The target is immunodominant antigen B from Staphylococcus.

Target sequence: MNKVSKIMLSCGLVFSTAVGAAAIDSHQSQTQAAETPYYNYTGYTSANSEFILDQDFINAIKYGNLTINGYKITNSDAETAEMVDIYDQSFRKTGENKADAVTFDLDGKSVSKNDLLTVYGPSEVTDTPAGHMYERNYNGTSVKFYVNDGYVTKVQINT

Starting minibinder sequence: MEEEKRKKRGEERKKEREKIAEKFIKVIEKEKDPEKKLKLANLARNLHLSPQFEEYKKELDKLV

Here is the predicted structure of the unmutated complex.
Amino acid sequence: MNKVSKIMLSCGLVFSTAVGAAAIDSHQSQTQAAETPYYNYTGYTSANSEFILDQDFINAIKYGNLTINGYKITNSDAETAEMVDIYDQSFRKTGENKADAVTFDLDGKSVSKNDLLTVYGPSEVTDTPAGHMYERNYNGTSVKFYVNDGYVTKVQINT
Amino acid sequence: MEEEKRKKRGEERKKEREKIAEKFIKVIEKEKDPEKKLKLANLARNLHLSPQFEEYKKELDKLV
């Protein structure tokens, strides 16, 4: 991947290259914790939910660097929390730009059960009224996927 | 313009949450194993389906 993966390492971040320029703009192209996985999602999740299959999304969860619509999903010492709905997501807000949990809907049939299991691997299935639930734990963060009719319909992330 | 569509979509999600909450209540009430009841109540609470699941969890914690 010699050619295209020259990304941030070669970087004085010249990135106006014909190939990589546009492809790199989604990162914090800079500087600092560039080595720490980071993922920032904005907008609705219900019809455009394939991002949950992105390895960068998964890595961001592992490192506690996932941000959705302005809320960093991370553990907190906050004694109290407030439920906030933004677009089709529900956050357990613990600070101005922080939440320790998020639940979001998927209703575009963009992530199948097979896609989920291929990327996240098999796990035990729990039958629930919200669907067949698959769970993964990453460094103390729980990610629950609810499957209905062969597709993921809800995701819950708890730190 | 998009405001009206967003408002309608939000109302649909609220109705869906209420339906799922009702299903959770029925399943929890039928479940005889206190630990399984608690697990189901915690799932419903974490999904933020209804405030009533906070009370359900408190009551079930007393049984386990």

All structures and binding outcomes described here are computed predictions, not laboratory measurements.

## Round 1: N46→T

Binder N46, in helix 2, rests against target Q156 and hydrogen-bonds to it through its own backbone. What does N46→T do?

Result: Predicted binding is essentially unchanged, and the starting design remains the running best. The binder shifts, keeping the backbone bond while T46 adds a hydrogen bond to target Q156 and binder L47 settles against that glutamine. These contacts bring no clear advantage.

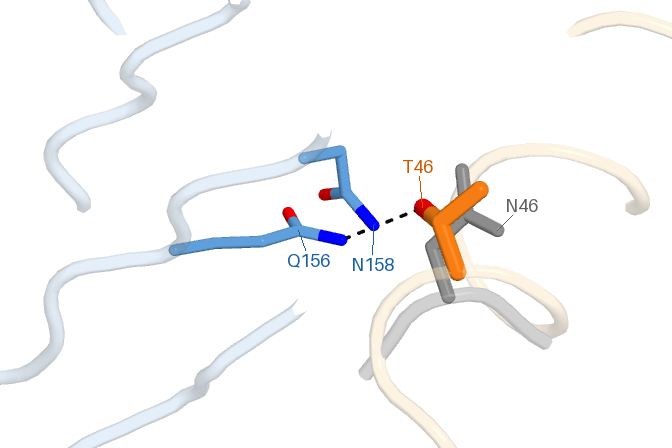
N46→T, with the old side chain in gray, the new one in orange, and target Q156 and N158 in blue. Each close-up shows one of several predicted models, with close polar atoms joined by dashes; only those that persist from model to model count as bonds in the text.

## Round 2: S50→Q

Binder S50 lies in a loop and makes no lasting contact with the target. Does S50→Q matter?

Result: The variant is predicted to bind much more tightly and becomes the running best. Q50 also lacks a lasting contact, but elsewhere binder R13 gains a salt bridge to target D107, binder F24 meets target T128, and binder K39 hydrogen-bonds to target T126. The benefit may be indirect, arising from how the loop seats the helices.

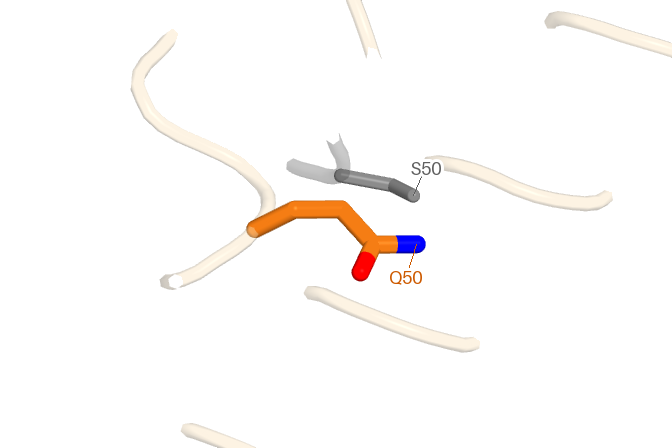
S50→Q, with no target residue near enough to draw.

## Round 3: R13→Y/F24→Y/L43→E

In helix 1, binder R13 forms salt bridges with target D105 and D107, and binder F24 covers target T128, P129 and A130. In helix 2, binder L43 lies against target M133 and K144. How does R13→Y/F24→Y/L43→E fare?

Result: It comes out far behind in the prediction and is dropped. The binder moves: Y13 bonds to the backbone of target L106 and D107, Y24 touches only target P129, and E43 bonds to target Y146. Lost charge pairing and nonpolar packing are plausible causes, though no one swap can be blamed.

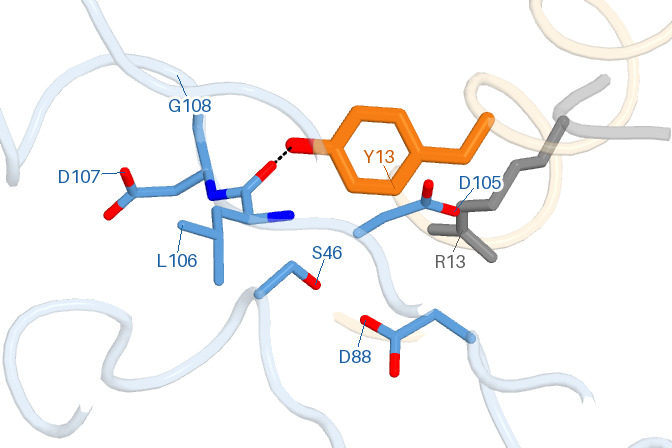
R13→Y among target residues including S46, D105, L106 and D107.

## Round 4: G10→N

Binder G10, in helix 1, has no regular partner on the target. What happens when G10→N gives it a side chain?

Result: Predicted binding is greatly reduced, so glycine stays. N10 only grazes target Y87, while binder H48 loses its hold on target S90 and binder R17 comes close to the similarly charged target K154. The added bulk may disturb how the binder sits.

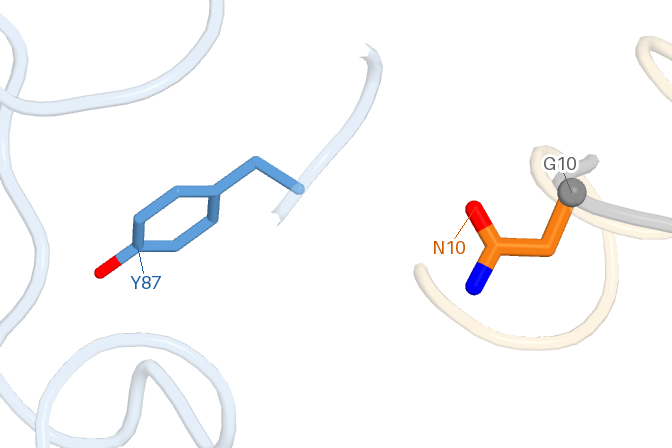
G10→N beside target Y87.

## Round 5: K8→E

Binder K8, also in helix 1, does not consistently touch the target. What follows from reversing its charge with K8→E?

Result: This is a far poorer predicted binder, and the running best stands. E8 finds no partner either, yet binder F24 parts from target A130 and binder H48 loses contacts with target S90. The contacts do not explain how this swap causes those losses.

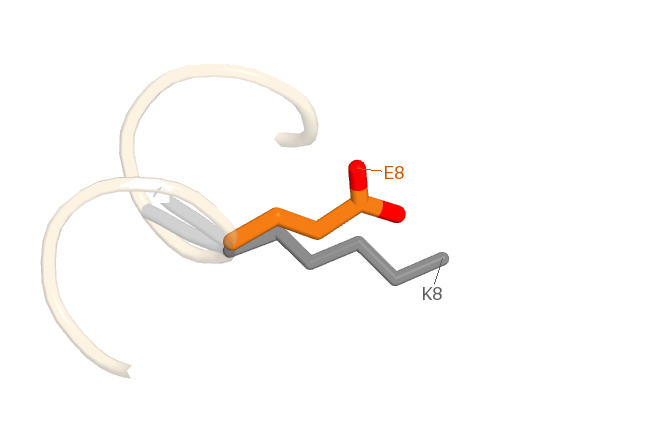
K8→E, with no target residue within drawing range.

## Round 6: R13→P/R17→P/L43→Y

Binder R13 pairs with target D105 and D107, its helix 1 neighbor R17 pairs with target D85, and binder L43 touches target M133 and K144. What does R13→P/R17→P/L43→Y bring?

Result: The variant is far inferior by the score and is discarded. It cannot be placed reliably on the target, so its contacts are unknown. Prolines probably disrupt helix 1 as well as removing its arginine salt bridges; the tyrosine's effect cannot be separated out.

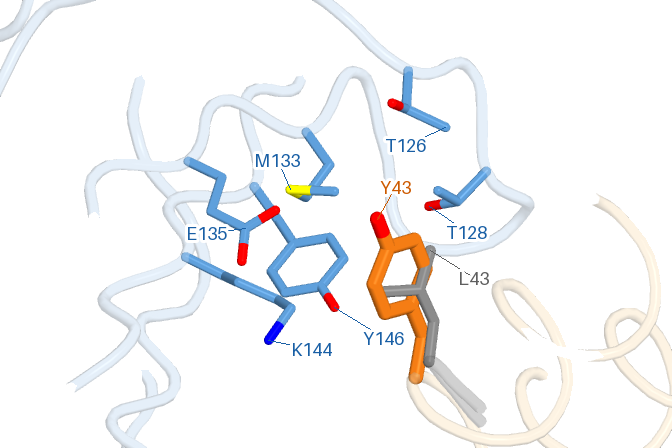
L43→Y with target residues including M133, K144 and Y146.

## Round 7: R9→K

Binder R9, in helix 1, forms a salt bridge with target D107. How does R9→K, which keeps the positive charge, compare?

Result: It is predicted to bind much more weakly, with no dependable bound arrangement, and R9 stays. Charge alone seems insufficient here. Arginine's longer reach and broad hydrogen-bonding tip may be what suits this site.

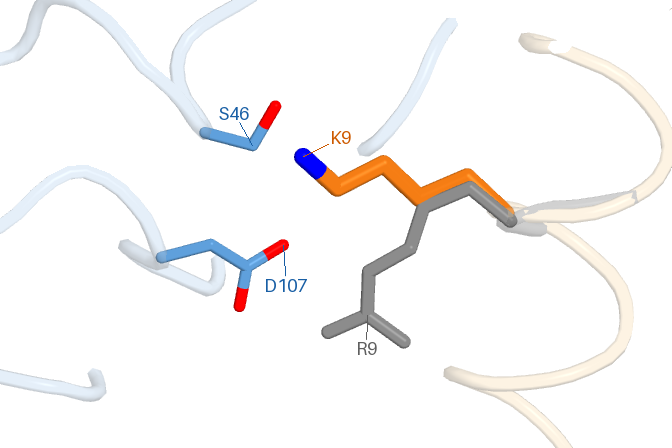
R9→K laid onto the earlier design's pose, near target S46 and D107.

## Round 8: Q52→E

Binder Q52 is a loop residue without a persistent target contact. What is the effect of adding a negative charge through Q52→E?

Result: The two designs are about level in the prediction, and Q52 is retained. E52 likewise stays free of the target, which probably explains the tolerance.

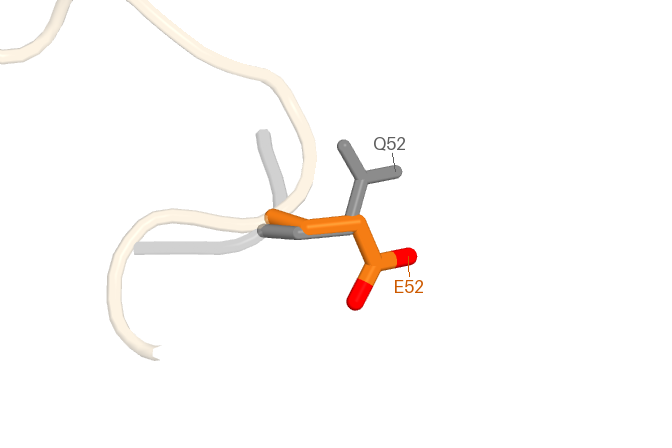
Q52→E, with no target residue close enough to show.

## Round 9: H48→M

Binder H48, in a loop, nestles among target M83, S90 to R92, and A101 to T103, hydrogen-bonding to S90 and T103. How does H48→M perform?

Result: Predicted binding is sharply reduced, and the swap is rejected. M48 makes no lasting contact, and the binder shifts so that its L49 meets target M83 and S90. Salt bridges from binder R9 to target D107 and binder R13 to target D105 disappear. Methionine probably cannot replace the polar ring that anchors this arrangement.

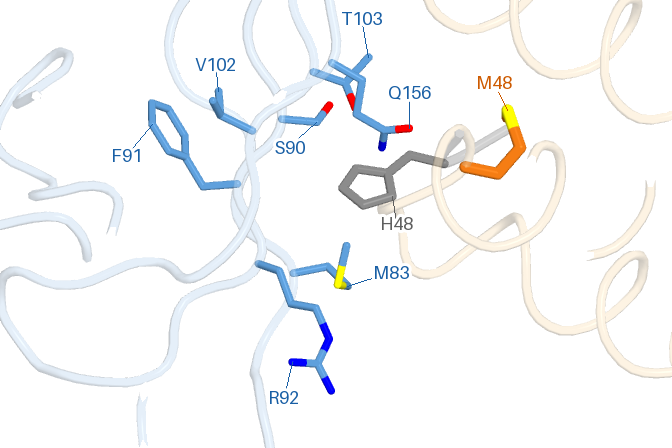
H48→M with target residues including M83, S90, R92 and T103.

## Round 10: R9→L/F24→V/L47→R

Binder R9 pairs with target D107, binder F24 covers target T128 to A130, and binder L47, in helix 2, leans on target Y146. What comes of R9→L/F24→V/L47→R?

Result: A much poorer predicted binder emerges and is set aside. Its placement is uncertain. Removing a salt-bridging group, shrinking an aromatic side chain and charging a nonpolar contact could each contribute.

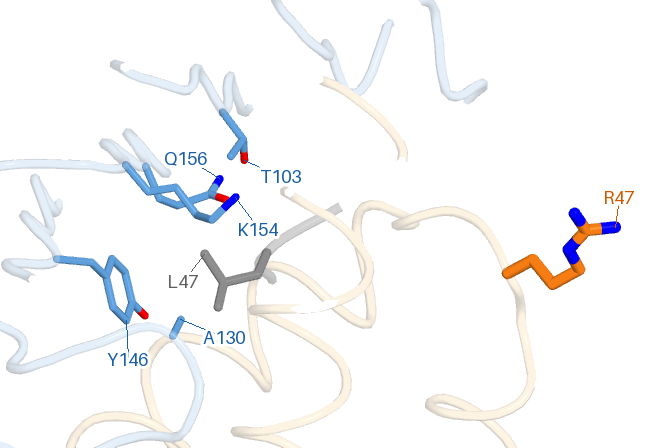
L47→R laid onto the earlier design's pose, with target residues including Y146, K154 and Q156.

## Round 11: G10→D/I25→K/N46→D

Binder G10 and I25, in helix 1, have no regular target partners. Binder N46 touches target N158 and bonds through its backbone to target Q156. Where does G10→D/I25→K/N46→D land?

Result: It comes out far behind in the prediction and is not kept. D46 retains the backbone bond and gains a salt bridge to target K144, but binder R13 loses target D105 and binder K23 loses target P129. The new salt bridge apparently cannot offset the combination's other effects.

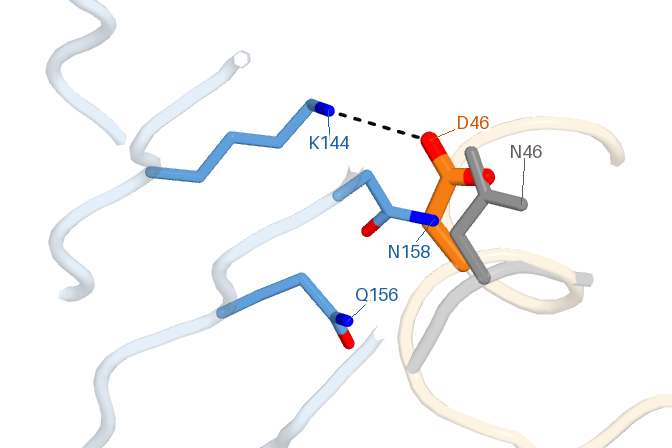
N46→D with target K144, Q156 and N158.

## Round 12: H48→G

Binder H48 sits against the target's strands, bonding to S90 and T103 there. What happens when H48→G removes its side chain?

Result: The variant is predicted to bind far more weakly and has no reliable placement, so H48 stays. Together with the methionine result, this suggests that the running best depends on histidine's shape and hydrogen bonds. Glycine may also loosen the loop.

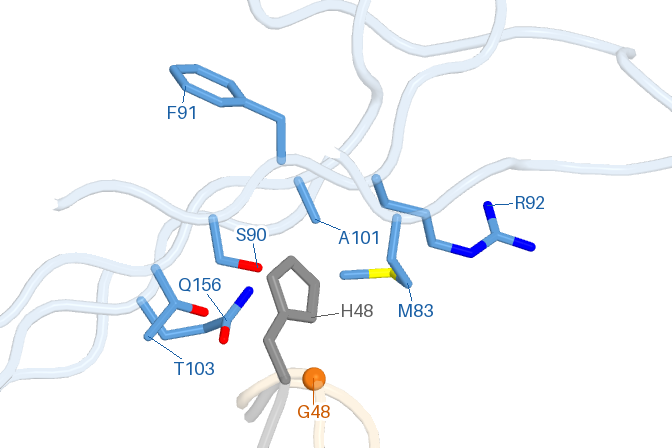
H48→G laid onto the earlier design's pose, with target residues including M83, S90 and T103.

## Round 13: R13→M/K14→L/K23→F

Along helix 1, binder R13 pairs with target D105 and D107, binder K14 has no lasting partner, and binder K23 lies against target P129. How does the more hydrophobic R13→M/K14→L/K23→F do?

Result: By the score it is far inferior, and none of the swaps is carried forward. No trustworthy complex emerges. Stripping positive charge from a helix that faces target aspartates is a likely cause, although the swaps are not tested separately.

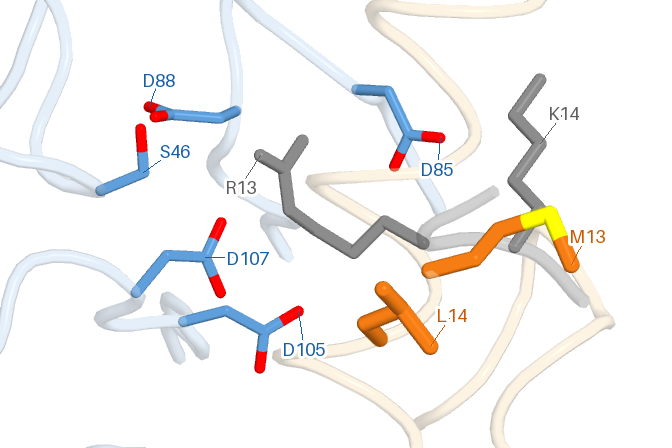
R13→M/K14→L laid onto the earlier design's pose, with target residues including D85, D88, D105 and D107.

## Round 14: N46→D

Binder N46 touches target N158 and makes its backbone bond to target Q156. What does N46→D do by itself?

Result: Predicted binding is reduced, so N46 remains. D46 keeps the backbone bond but forms no salt bridge to target K144 this time, and binder H48 loses its hydrogen bonds to target S90 and its contact with target F91. Since threonine is tolerated in the starting design, the negative charge may be the problem.

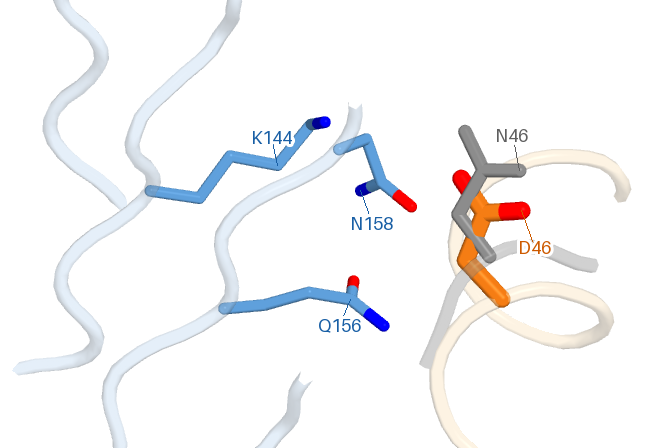
N46→D beside target K144, Q156 and N158.

## Round 15: R13→A/V27→E/K39→A

Binder R13 pairs with target D105 and D107, binder V27 in helix 1 touches target P129, and binder K39 in helix 2 hydrogen-bonds to target T126. What is the outcome of R13→A/V27→E/K39→A?

Result: This is a far poorer predicted binder with no clear docking position, and it is dropped. Alanines cannot make those polar contacts, and glutamate probably suits a proline surface less than valine does. Each swap's share is unknown.

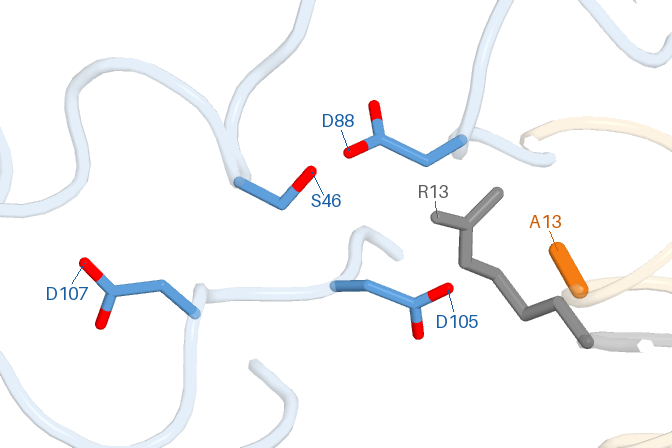
R13→A with target S46, D88, D105 and D107.

## Round 16: K8→E/R17→Y/L49→Q

Binder R17 forms a salt bridge with target D85, while binder K8 and loop residue L49 have no consistent target contact. How does K8→E/R17→Y/L49→Q compare?

Result: It comes out ahead in the prediction, and all three swaps enter the running best. Y17 hydrogen-bonds to target D105 and K154 and lies along that lysine. Q49 rests on target M83 and bonds to target R92, while E8 has no partner.

The binder also shifts. Its R9 and R13 give up target D107, with R9 now meeting target Y44 and R13 reaching target Q89 and S90, and its H48 leaves target M83. Tyrosine and glutamine may suit these mixed surfaces by combining packing with hydrogen bonding. Neither is tested alone, and the large predicted loss from K8→E by itself suggests that context matters.

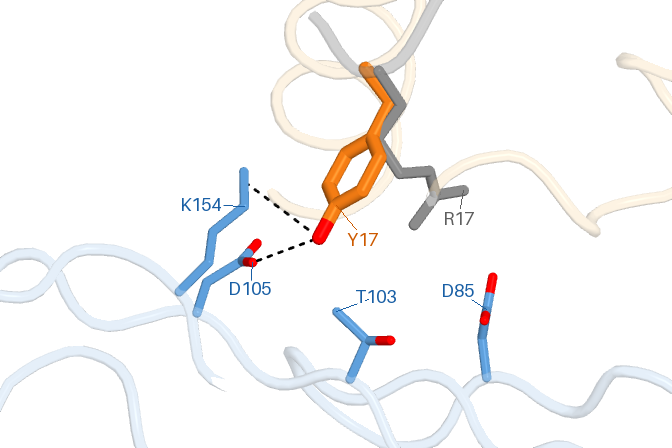
R17→Y with target D85, T103, D105 and K154.

## Round 17: L40→F

Binder L40, in helix 2, sits against target T128. Does the larger side chain of L40→F make a difference?

Result: Predicted binding is about the same, and L40 stays. F40 touches the same threonine and nothing new, so the ring seems to fit without adding much.

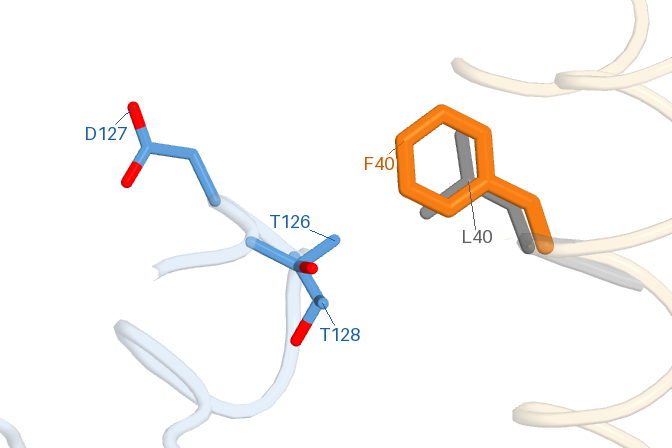
L40→F next to target T126, D127 and T128.

## Round 18: F24→T/Q49→W/Q50→S

Binder F24 covers target T128 and P129. Binder Q49 and Q50 now both touch target M83, the first bonding to target R92 and the second to target D85 and S90. What does F24→T/Q49→W/Q50→S do?

Result: It is predicted to bind much more weakly and cannot be positioned reliably, so the running best stands. Losing the phenylalanine's packing and the glutamines' hydrogen bonds is a plausible explanation, but their contributions cannot be separated.

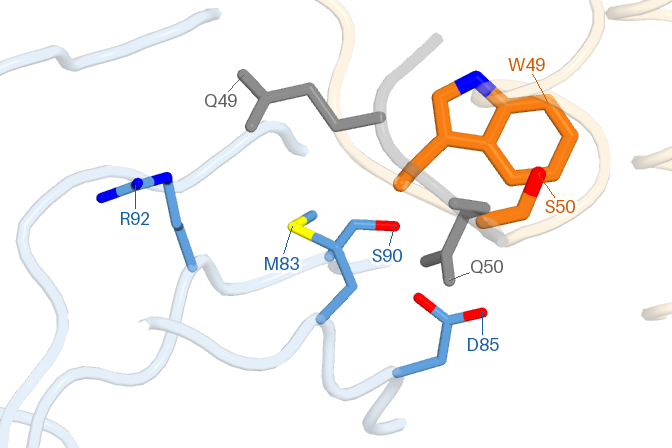
Q49→W/Q50→S laid onto the earlier design's pose, with target M83, D85, S90 and R92.

## The overall best design

The best design is K8→E/R17→Y/L49→Q/S50→Q, from round 16. It is predicted to bind much more tightly than the starting design, and its interface is modelled with confidence.

Final sequence: MEEEKRKERGEERKKEYEKIAEKFIKVIEKEKDPEKKLKLANLARNLHQQPQFEEYKKELDKLV

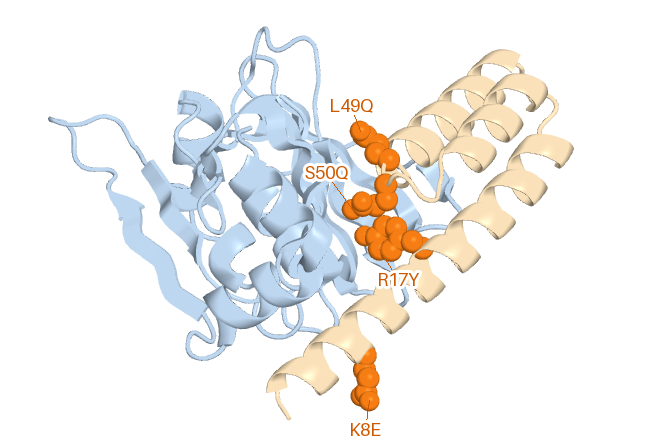
The whole final complex, with the target in pale blue, the binder in pale orange, and side chains that differ from the start as orange spheres.

## What this target wants from a binder

On binder helix 1, the predictions favor arginines at 9 and 13, facing target Y44 and the acidic patch around D88 and D105. The evidence for R13 comes only from combined swaps. In the best design, binder Y17 links target D105 and K154, and binder E16 also pairs with that lysine.

They also favor keeping nonpolar packing. Binder I20, K23, F24, V27 and L40 cover target T128 to A130, with phenylalanine tolerated at 40, while binder L43 and L47 meet target M133, K144 and Y146. Alongside, binder K39 bonds to target T126, and an uncharged residue at binder position 46 offers its backbone to target Q156.

In the binder's loop, the predictions favor hydrogen-bonding side chains: Q49 and Q50 engage target M83, D85, S90 and R92. Binder H48 matters greatly in the earlier arrangement, though it is not among the final contacts.

Swaps to avoid on their own, judged in that earlier arrangement, are R9→K, G10→N, N46→D, H48→M, H48→G and K8→E. The predictions also disfavor combinations that put prolines in helix 1, replace binder R13 or F24, or put charges on the binder's nonpolar contacts.